The starting design is a 71-residue minibinder, modelled with its first strand along the edge of a strand of the target, a DUF35 domain-containing protein from Halobacteriales. All structures and outcomes described here are computed, and none comes from an experiment.

Target sequence: MTDGRLTTAGWQDALGDGRLLGQECADCGHVTAAPKAACARCGSRALETVELPEEGTVYSATRIEVAPEGFDAPYRVGIVTLGDGRVMARLEGDADIGEAVSFRGASSTPEGPAPLFG

Starting binder sequence: GRYELELRYDEKDETAYIIIYDENGRLLGRARSKADKSDVRKFTRAFLANADPDEDFEDIFLRLYRKYFSQ

Binder residues L5 and L7 make backbone hydrogen bonds with target A61, R63 and E65. The binder's first helix covers target I64, V66 and P68, and the loop after it reaches target H30, T32, A34 and K36. From the second helix, binder F57 and F61 rest against target T62. Each variant carries a swap in the binder and is compared with the current lead, initially the starting design.

We begin with E23V, whose predicted effect is negative. Binder E23 sits in a loop and touches target I97. Valine might seem a natural partner for isoleucine, yet the model can no longer place the binder with confidence. Glutamate may offer a useful combination of reach and a water-friendly tip.

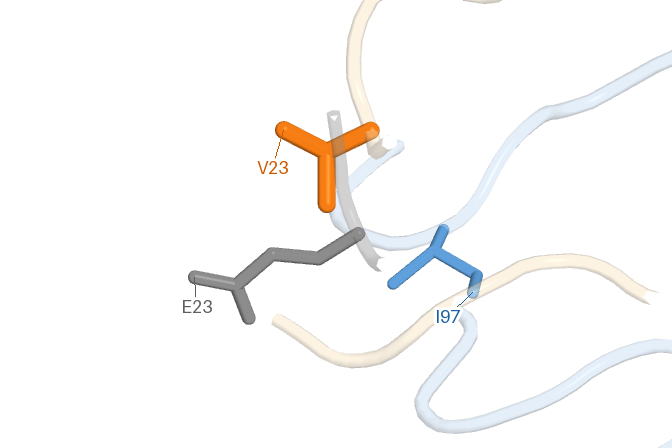
Binder swap E23V near target I97, with the old side chain gray, the new one orange and target residues blue. Each close-up shows one of several predicted models, with close polar atoms joined by dashes; the discussion ignores those that don't recur across predictions.

E4A is expected to make little difference. In the first strand, binder E4 lies against target A61 and I97, with its negative charge close to that of target D96. Alanine removes that repulsion but only grazes A61 and I97. Elsewhere, binder E6 gains a salt bridge to target R63, while binder R2 loses a hydrogen bond to the target's V58 backbone and binder F57 leaves target S60 and A61. Gains and losses plausibly cancel, and the lead stays.

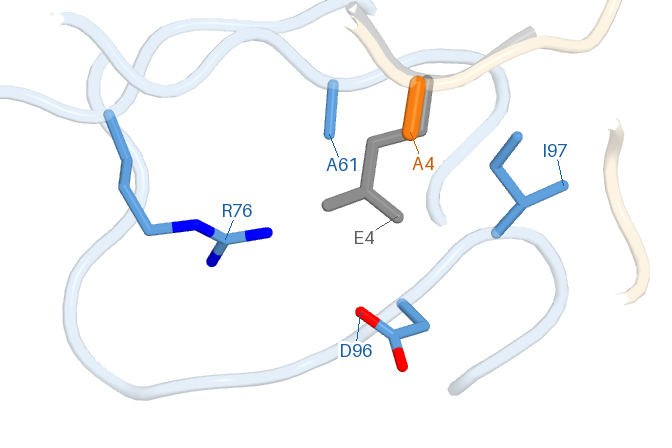
Binder swap E4A, shown with target A61, D96 and I97.

For L48I, the predicted effect is also neutral. Binder L48, in the first helix, rests on target Y75 and V77, whereas isoleucine meets F71 and Y75. A hydrophobic side chain of the same size appears to serve about as well, and the swap is not kept.

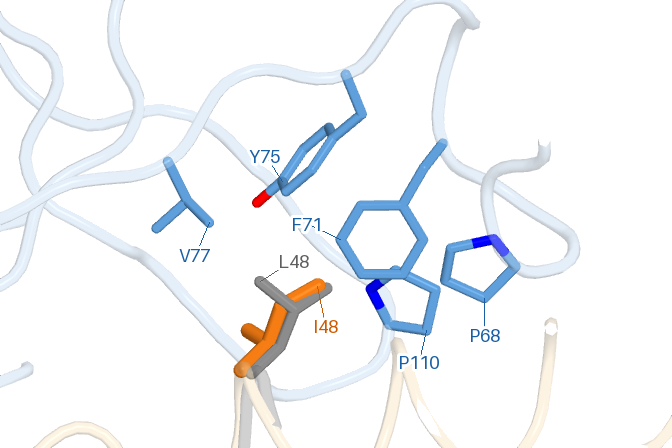
Binder swap L48I among target P68, F71, Y75 and V77.

D54S is expected to hurt. From the loop between the helices, binder D54 hydrogen-bonds to target H30 and T32, forms a salt bridge with K36 and touches A40. Serine is shorter and uncharged, so it is unlikely to satisfy all these partners, and the modelled binding arrangement becomes uncertain.

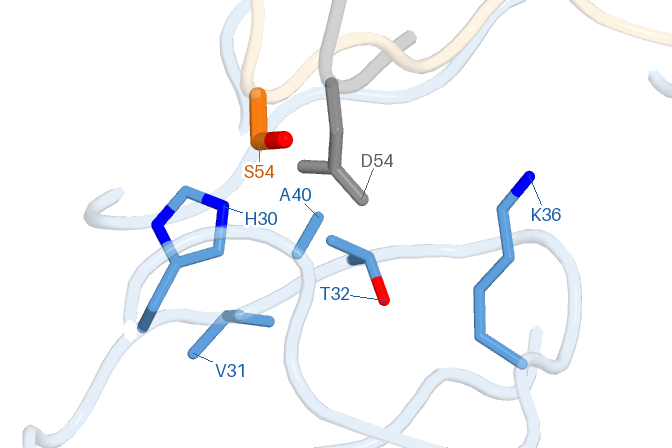
Binder swap D54S, with target H30, T32, K36 and A40.

With L7F, the prediction is essentially unchanged. Both leucine and phenylalanine at this strand position make backbone hydrogen bonds to target R63 and E65. Those bonds do not involve the side chain, and the ring adds no new contact. The starting design remains the lead.

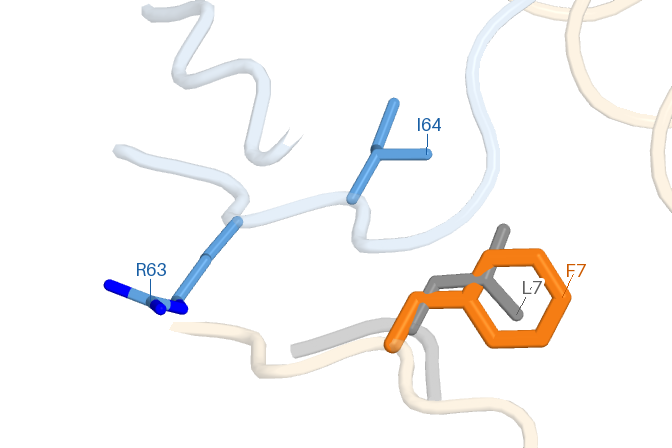
Binder swap L7F beside target R63 and I64.

E4S has a positive predicted effect. Serine gives up glutamate's contacts with target A61 and I97 and replaces the repulsion from target D96 with a hydrogen bond to it. The changes at binder R2, E6 and F57 match those seen with E4A, which makes alanine a useful comparison. Removing the charge alone brings no net gain, so the hydroxyl's bond to D96 is the likely benefit. The E4S design becomes the current lead.

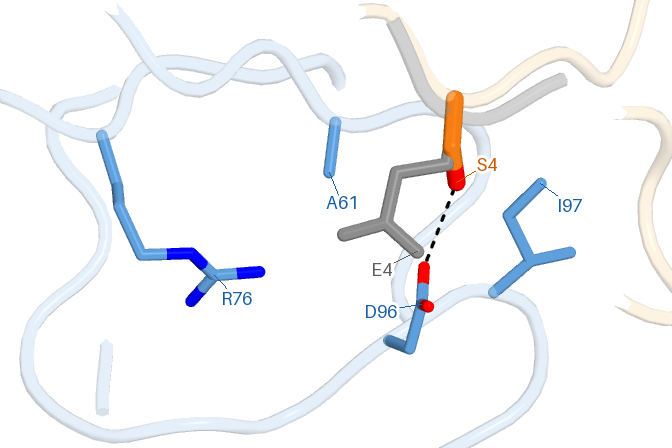
Binder swap E4S, shown with target A61, D96 and I97.

On this new background, D54S is expected to hurt badly. The aspartate still engages target H30, T32, K36 and A40, and with serine there is again no reliable placement. Serine at binder position 4 evidently cannot make up for disturbing this separate polar site.

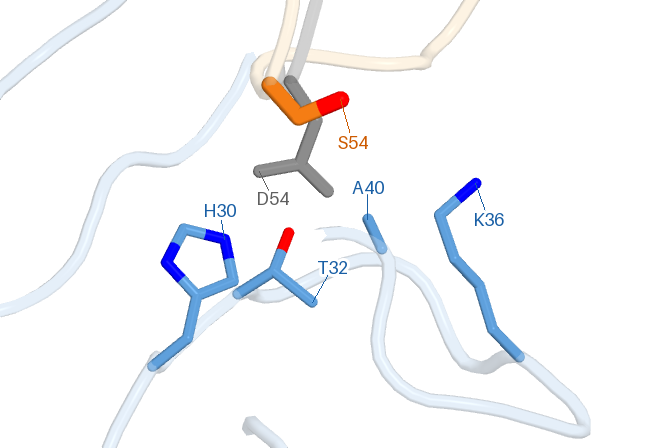
Binder swap D54S in the E4S design, with target H30, T32, K36 and A40.

The predicted effect of L48N is strongly negative. In the current lead, binder L48 nestles among target P68, F71, Y75 and V77. Asparagine is close to leucine in size, but its amide needs hydrogen-bond partners that this largely nonpolar patch probably cannot supply. The model does not settle on a convincing complex.

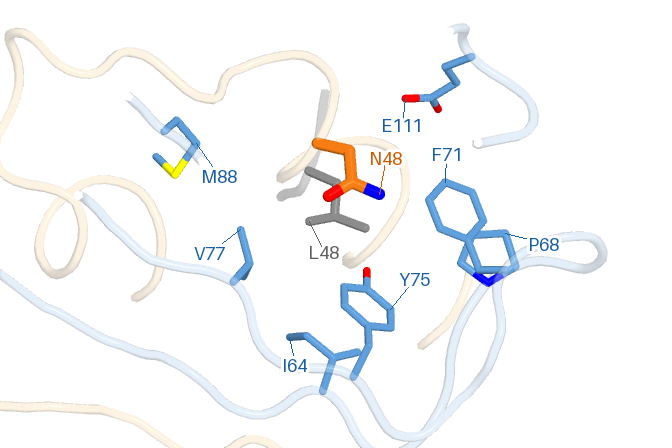
Binder swap L48N among target P68, F71, Y75 and V77.

R2H is expected to hurt. Near the binder's N-terminus, arginine lies against target Y59 and I97, and histidine touches the same residues. The contacts do not explain the decline.

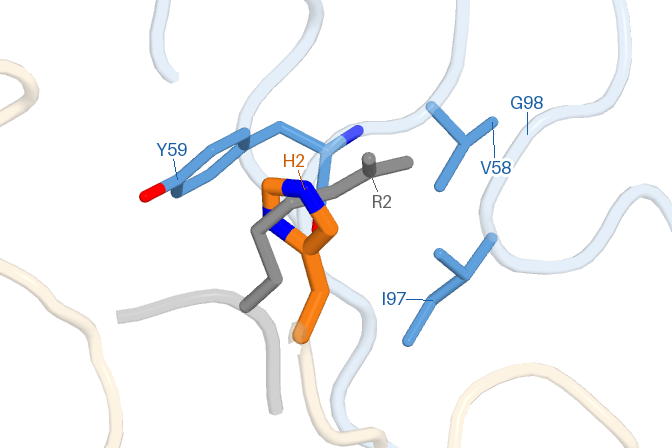
Binder swap R2H next to target Y59 and I97.

When L7F is made in the E4S lead, its predicted effect is negative. Phenylalanine preserves the backbone bonds to target R63 and E65, along with the contact leucine now makes with I64. However, binder S4 loses its hydrogen bond to target D96. The larger ring may nudge the strand, which would explain why the swap is tolerated in the starting design, where that bond does not exist.

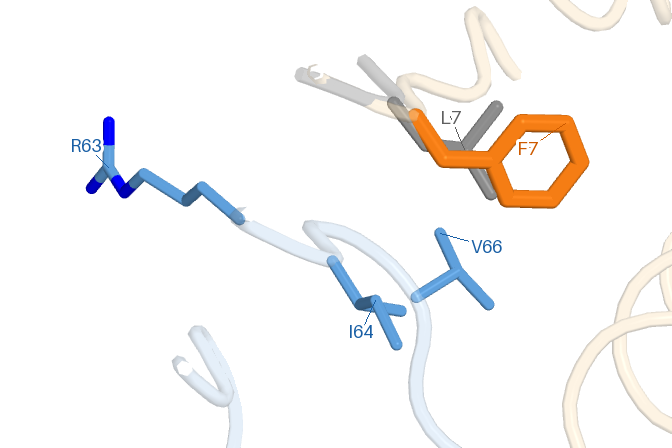
Binder swap L7F in the E4S design, with target R63, I64 and V66.

R45Y is expected to do considerable harm. In the current lead, binder R45 extends from the first helix to touch target P68 and form a salt bridge with E111. Tyrosine has neither the positive charge nor the flexibility of arginine, and either loss could explain why the binder's position becomes doubtful.

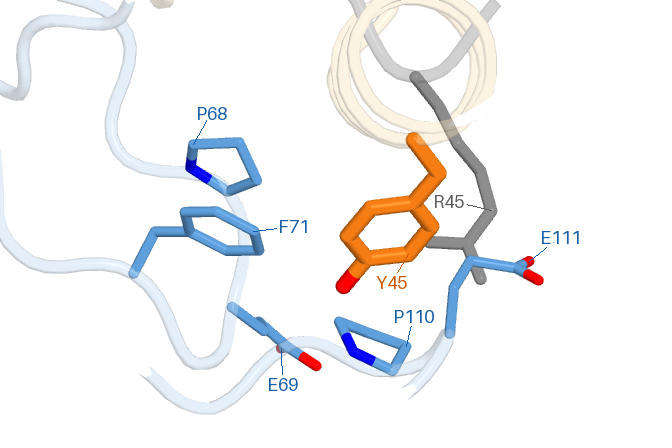
Binder swap R45Y near target P68, P110 and E111.

D52N is expected to help. Binder D52, in the loop between the helices, forms a salt bridge with target K36. Asparagine gives this up and only brushes target I79 and M88. Binder R8 also loses a salt bridge it had formed with target E65, and binder L48 moves off target V77, so the contacts offer no clear reason for the gain. Possibly a neutral residue is more comfortable near this nonpolar surface, with binder D54 already available to pair with K36. The current lead is now E4S/D52N.

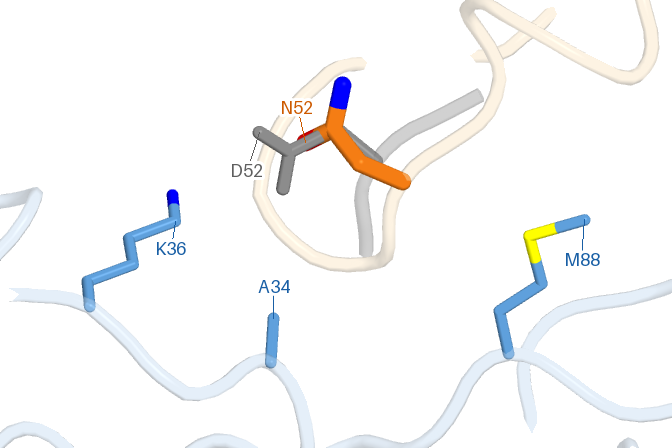
Binder swap D52N, with target A34, K36 and M88.

For R2P, the predicted effect is positive. Proline keeps arginine's contact with target Y59 and gives up the one with I97. Farther away, binder R41 gains contacts with target V66 and E69 and a hydrogen bond to the A67 backbone, while binder L48 leaves target I64 and F71. Proline restricts the backbone, so it may steady the start of the strand and seat the binder a little differently. E4S/D52N/R2P takes over as the lead.

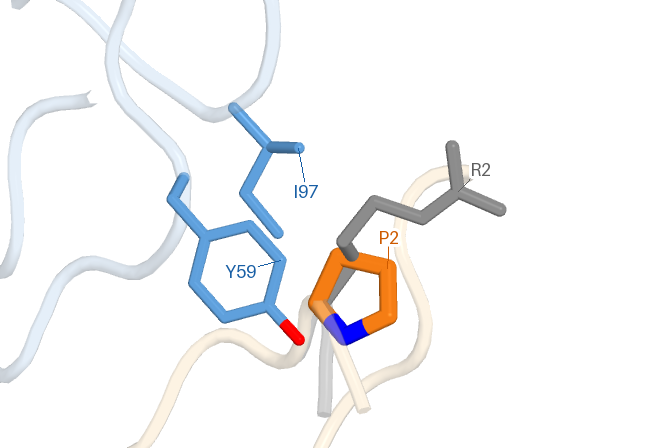
Binder swap R2P next to target Y59 and I97.

E23Y has a strongly negative predicted effect. Tyrosine touches target I97, just as glutamate does. Binder L48 gains hydrophobic contacts, but binder R41 loses its hold on target A67, P68 and E69, suggesting that the helix shifts. Together with E23V, this argues that a neighbouring isoleucine is not reason enough to make position 23 more hydrophobic.

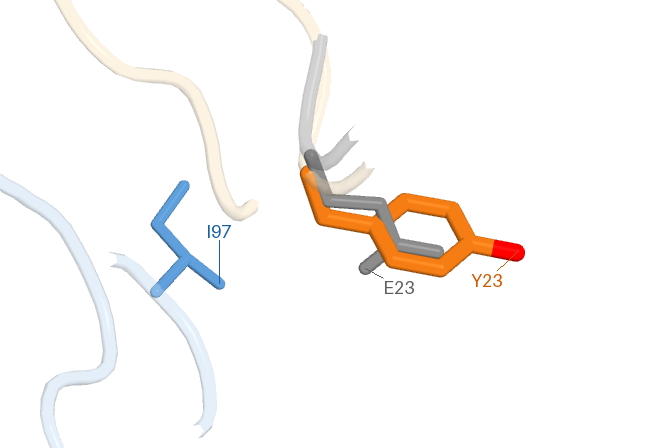
Binder swap E23Y near target I97.

P53N is expected to hurt severely. Binder P53 fits against target A34, R86 and V87, and with asparagine the model finds no dependable way to seat the binder. Proline probably supplies both a compact nonpolar surface and a fixed loop shape that positions binder D54, whereas asparagine is polar and more flexible.

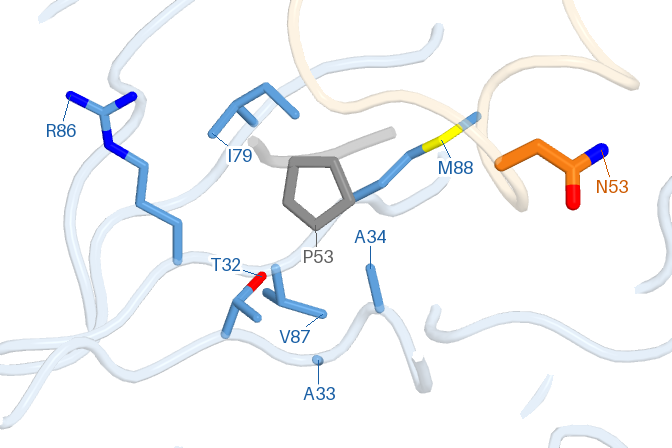
Binder swap P53N, with the variant laid onto the earlier design's pose near target A34, R86 and V87.

L48V likewise has a large negative predicted effect. Binder L48 now touches target P68, Y75 and P110, and shortening it to valine leaves the complex poorly defined. Since isoleucine is tolerated in the starting design and asparagine is not in the E4S design, the position seems to need both nonpolar character and enough length to reach the patch.

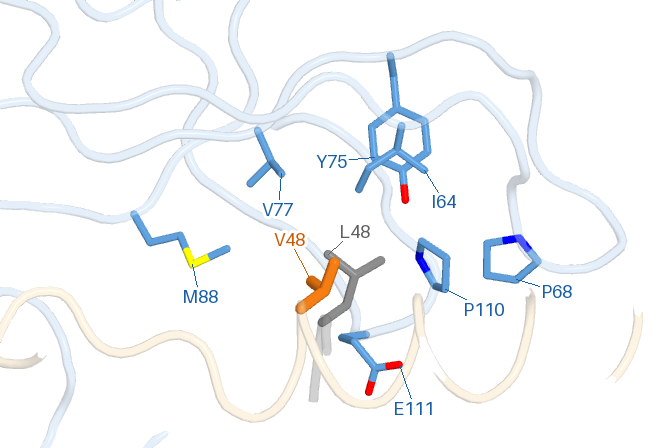
Binder swap L48V among target P68, Y75, V77 and P110.

R8W is expected to hurt substantially. Binder R8 lies along target E65 in the paired strands. Tryptophan keeps that contact but removes a positive charge beside an acidic residue. Despite some new contacts elsewhere, binder L7 loses target I64, and binder R45 and L48 both lose target P110. The bulky ring may be a poor match for this polar spot.

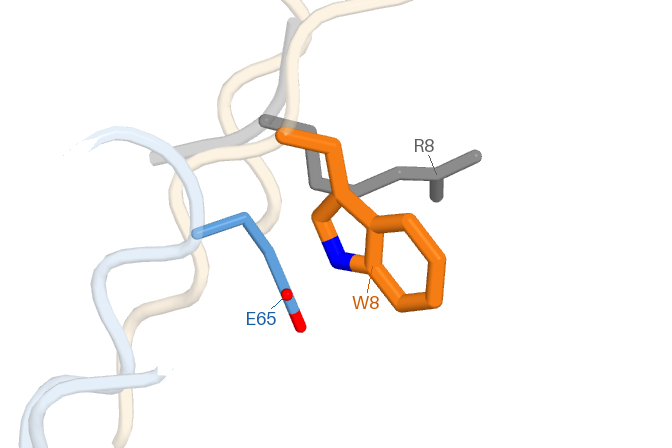
Binder swap R8W beside target E65.

The predicted effect of P2V is sharply negative. Valine touches target Y59, as proline does, and adds I97. Yet binder S4 loses its bond to target D96, and binder R41 loses its bond to the target's A67 backbone. Arginine, histidine and valine all reach I97, while the favored proline does not. This suggests that backbone shape matters more here than extra contact.

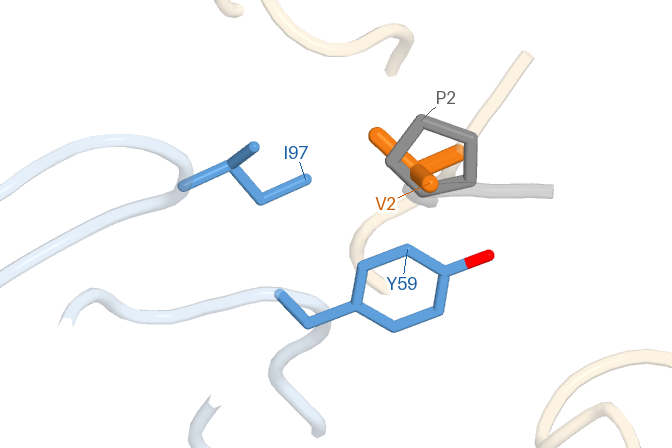
Binder swap P2V next to target Y59 and I97.

A49H is expected to hurt. At the end of the first helix, binder A49 only skims target E111, while histidine presses against it and forms a hydrogen bond. Binder L48 gains target F71, but binder R41 loses target V66 and E69, and binder R45 loses target P110. The new bond may come at the cost of how the rest of the helix sits, and the lead is unchanged.

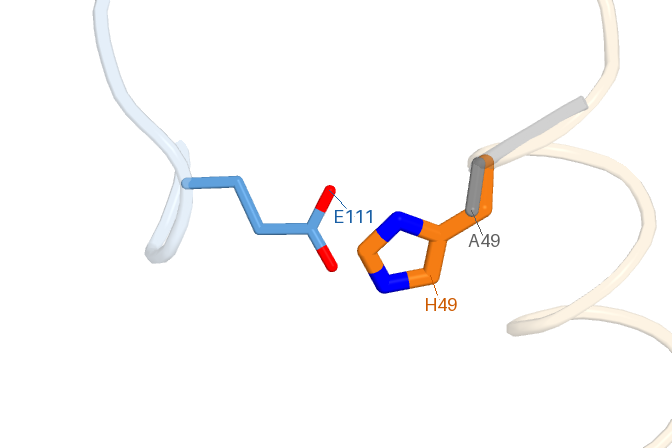
Binder swap A49H beside target E111.

The best design overall is therefore R2P/E4S/D52N. Its predicted effect relative to the starting design is strongly positive, and its interface is modelled with confidence.

Final binder sequence: GPYSLELRYDEKDETAYIIIYDENGRLLGRARSKADKSDVRKFTRAFLANANPDEDFEDIFLRLYRKYFSQ

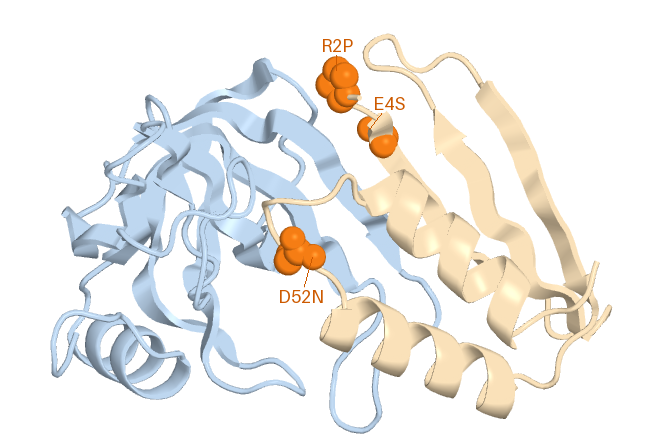
The whole final complex, with the target pale blue, the binder pale orange and the side chains at binder positions 2, 4 and 52 as orange spheres.

For this target, the predictions favor a binder strand that pairs with target A61, R63 and E65 through the backbone of binder positions 5 and 7. Around it, they favor proline at position 2 against target Y59, a small hydrogen-bond donor at 4 facing target D96, and arginine at 8 beside target E65. Leucine is preferred at 7, and glutamate at 23.

Along the first helix, the favored design uses binder R41 and T44 to hydrogen-bond to the backbone of the target's V66 to A67 stretch. It keeps arginine at 45, a leucine-sized hydrophobic residue at 48 near target P68 and Y75, and a small residue at 49. In the following loop, the predictions prefer neutral asparagine at 52, proline at 53 and an aspartate at 54 that can engage target H30, T32 and K36. Binder F47, F57 and F61 supply further nonpolar contact, though no variant tests them.

The predictions disfavor shortening position 48 or making it polar, replacing P53 or D54, and introducing bulky rings at 8, 23, 45 or 49. An added contact is no guarantee of stronger predicted binding, particularly when the strand or helix loses contacts elsewhere.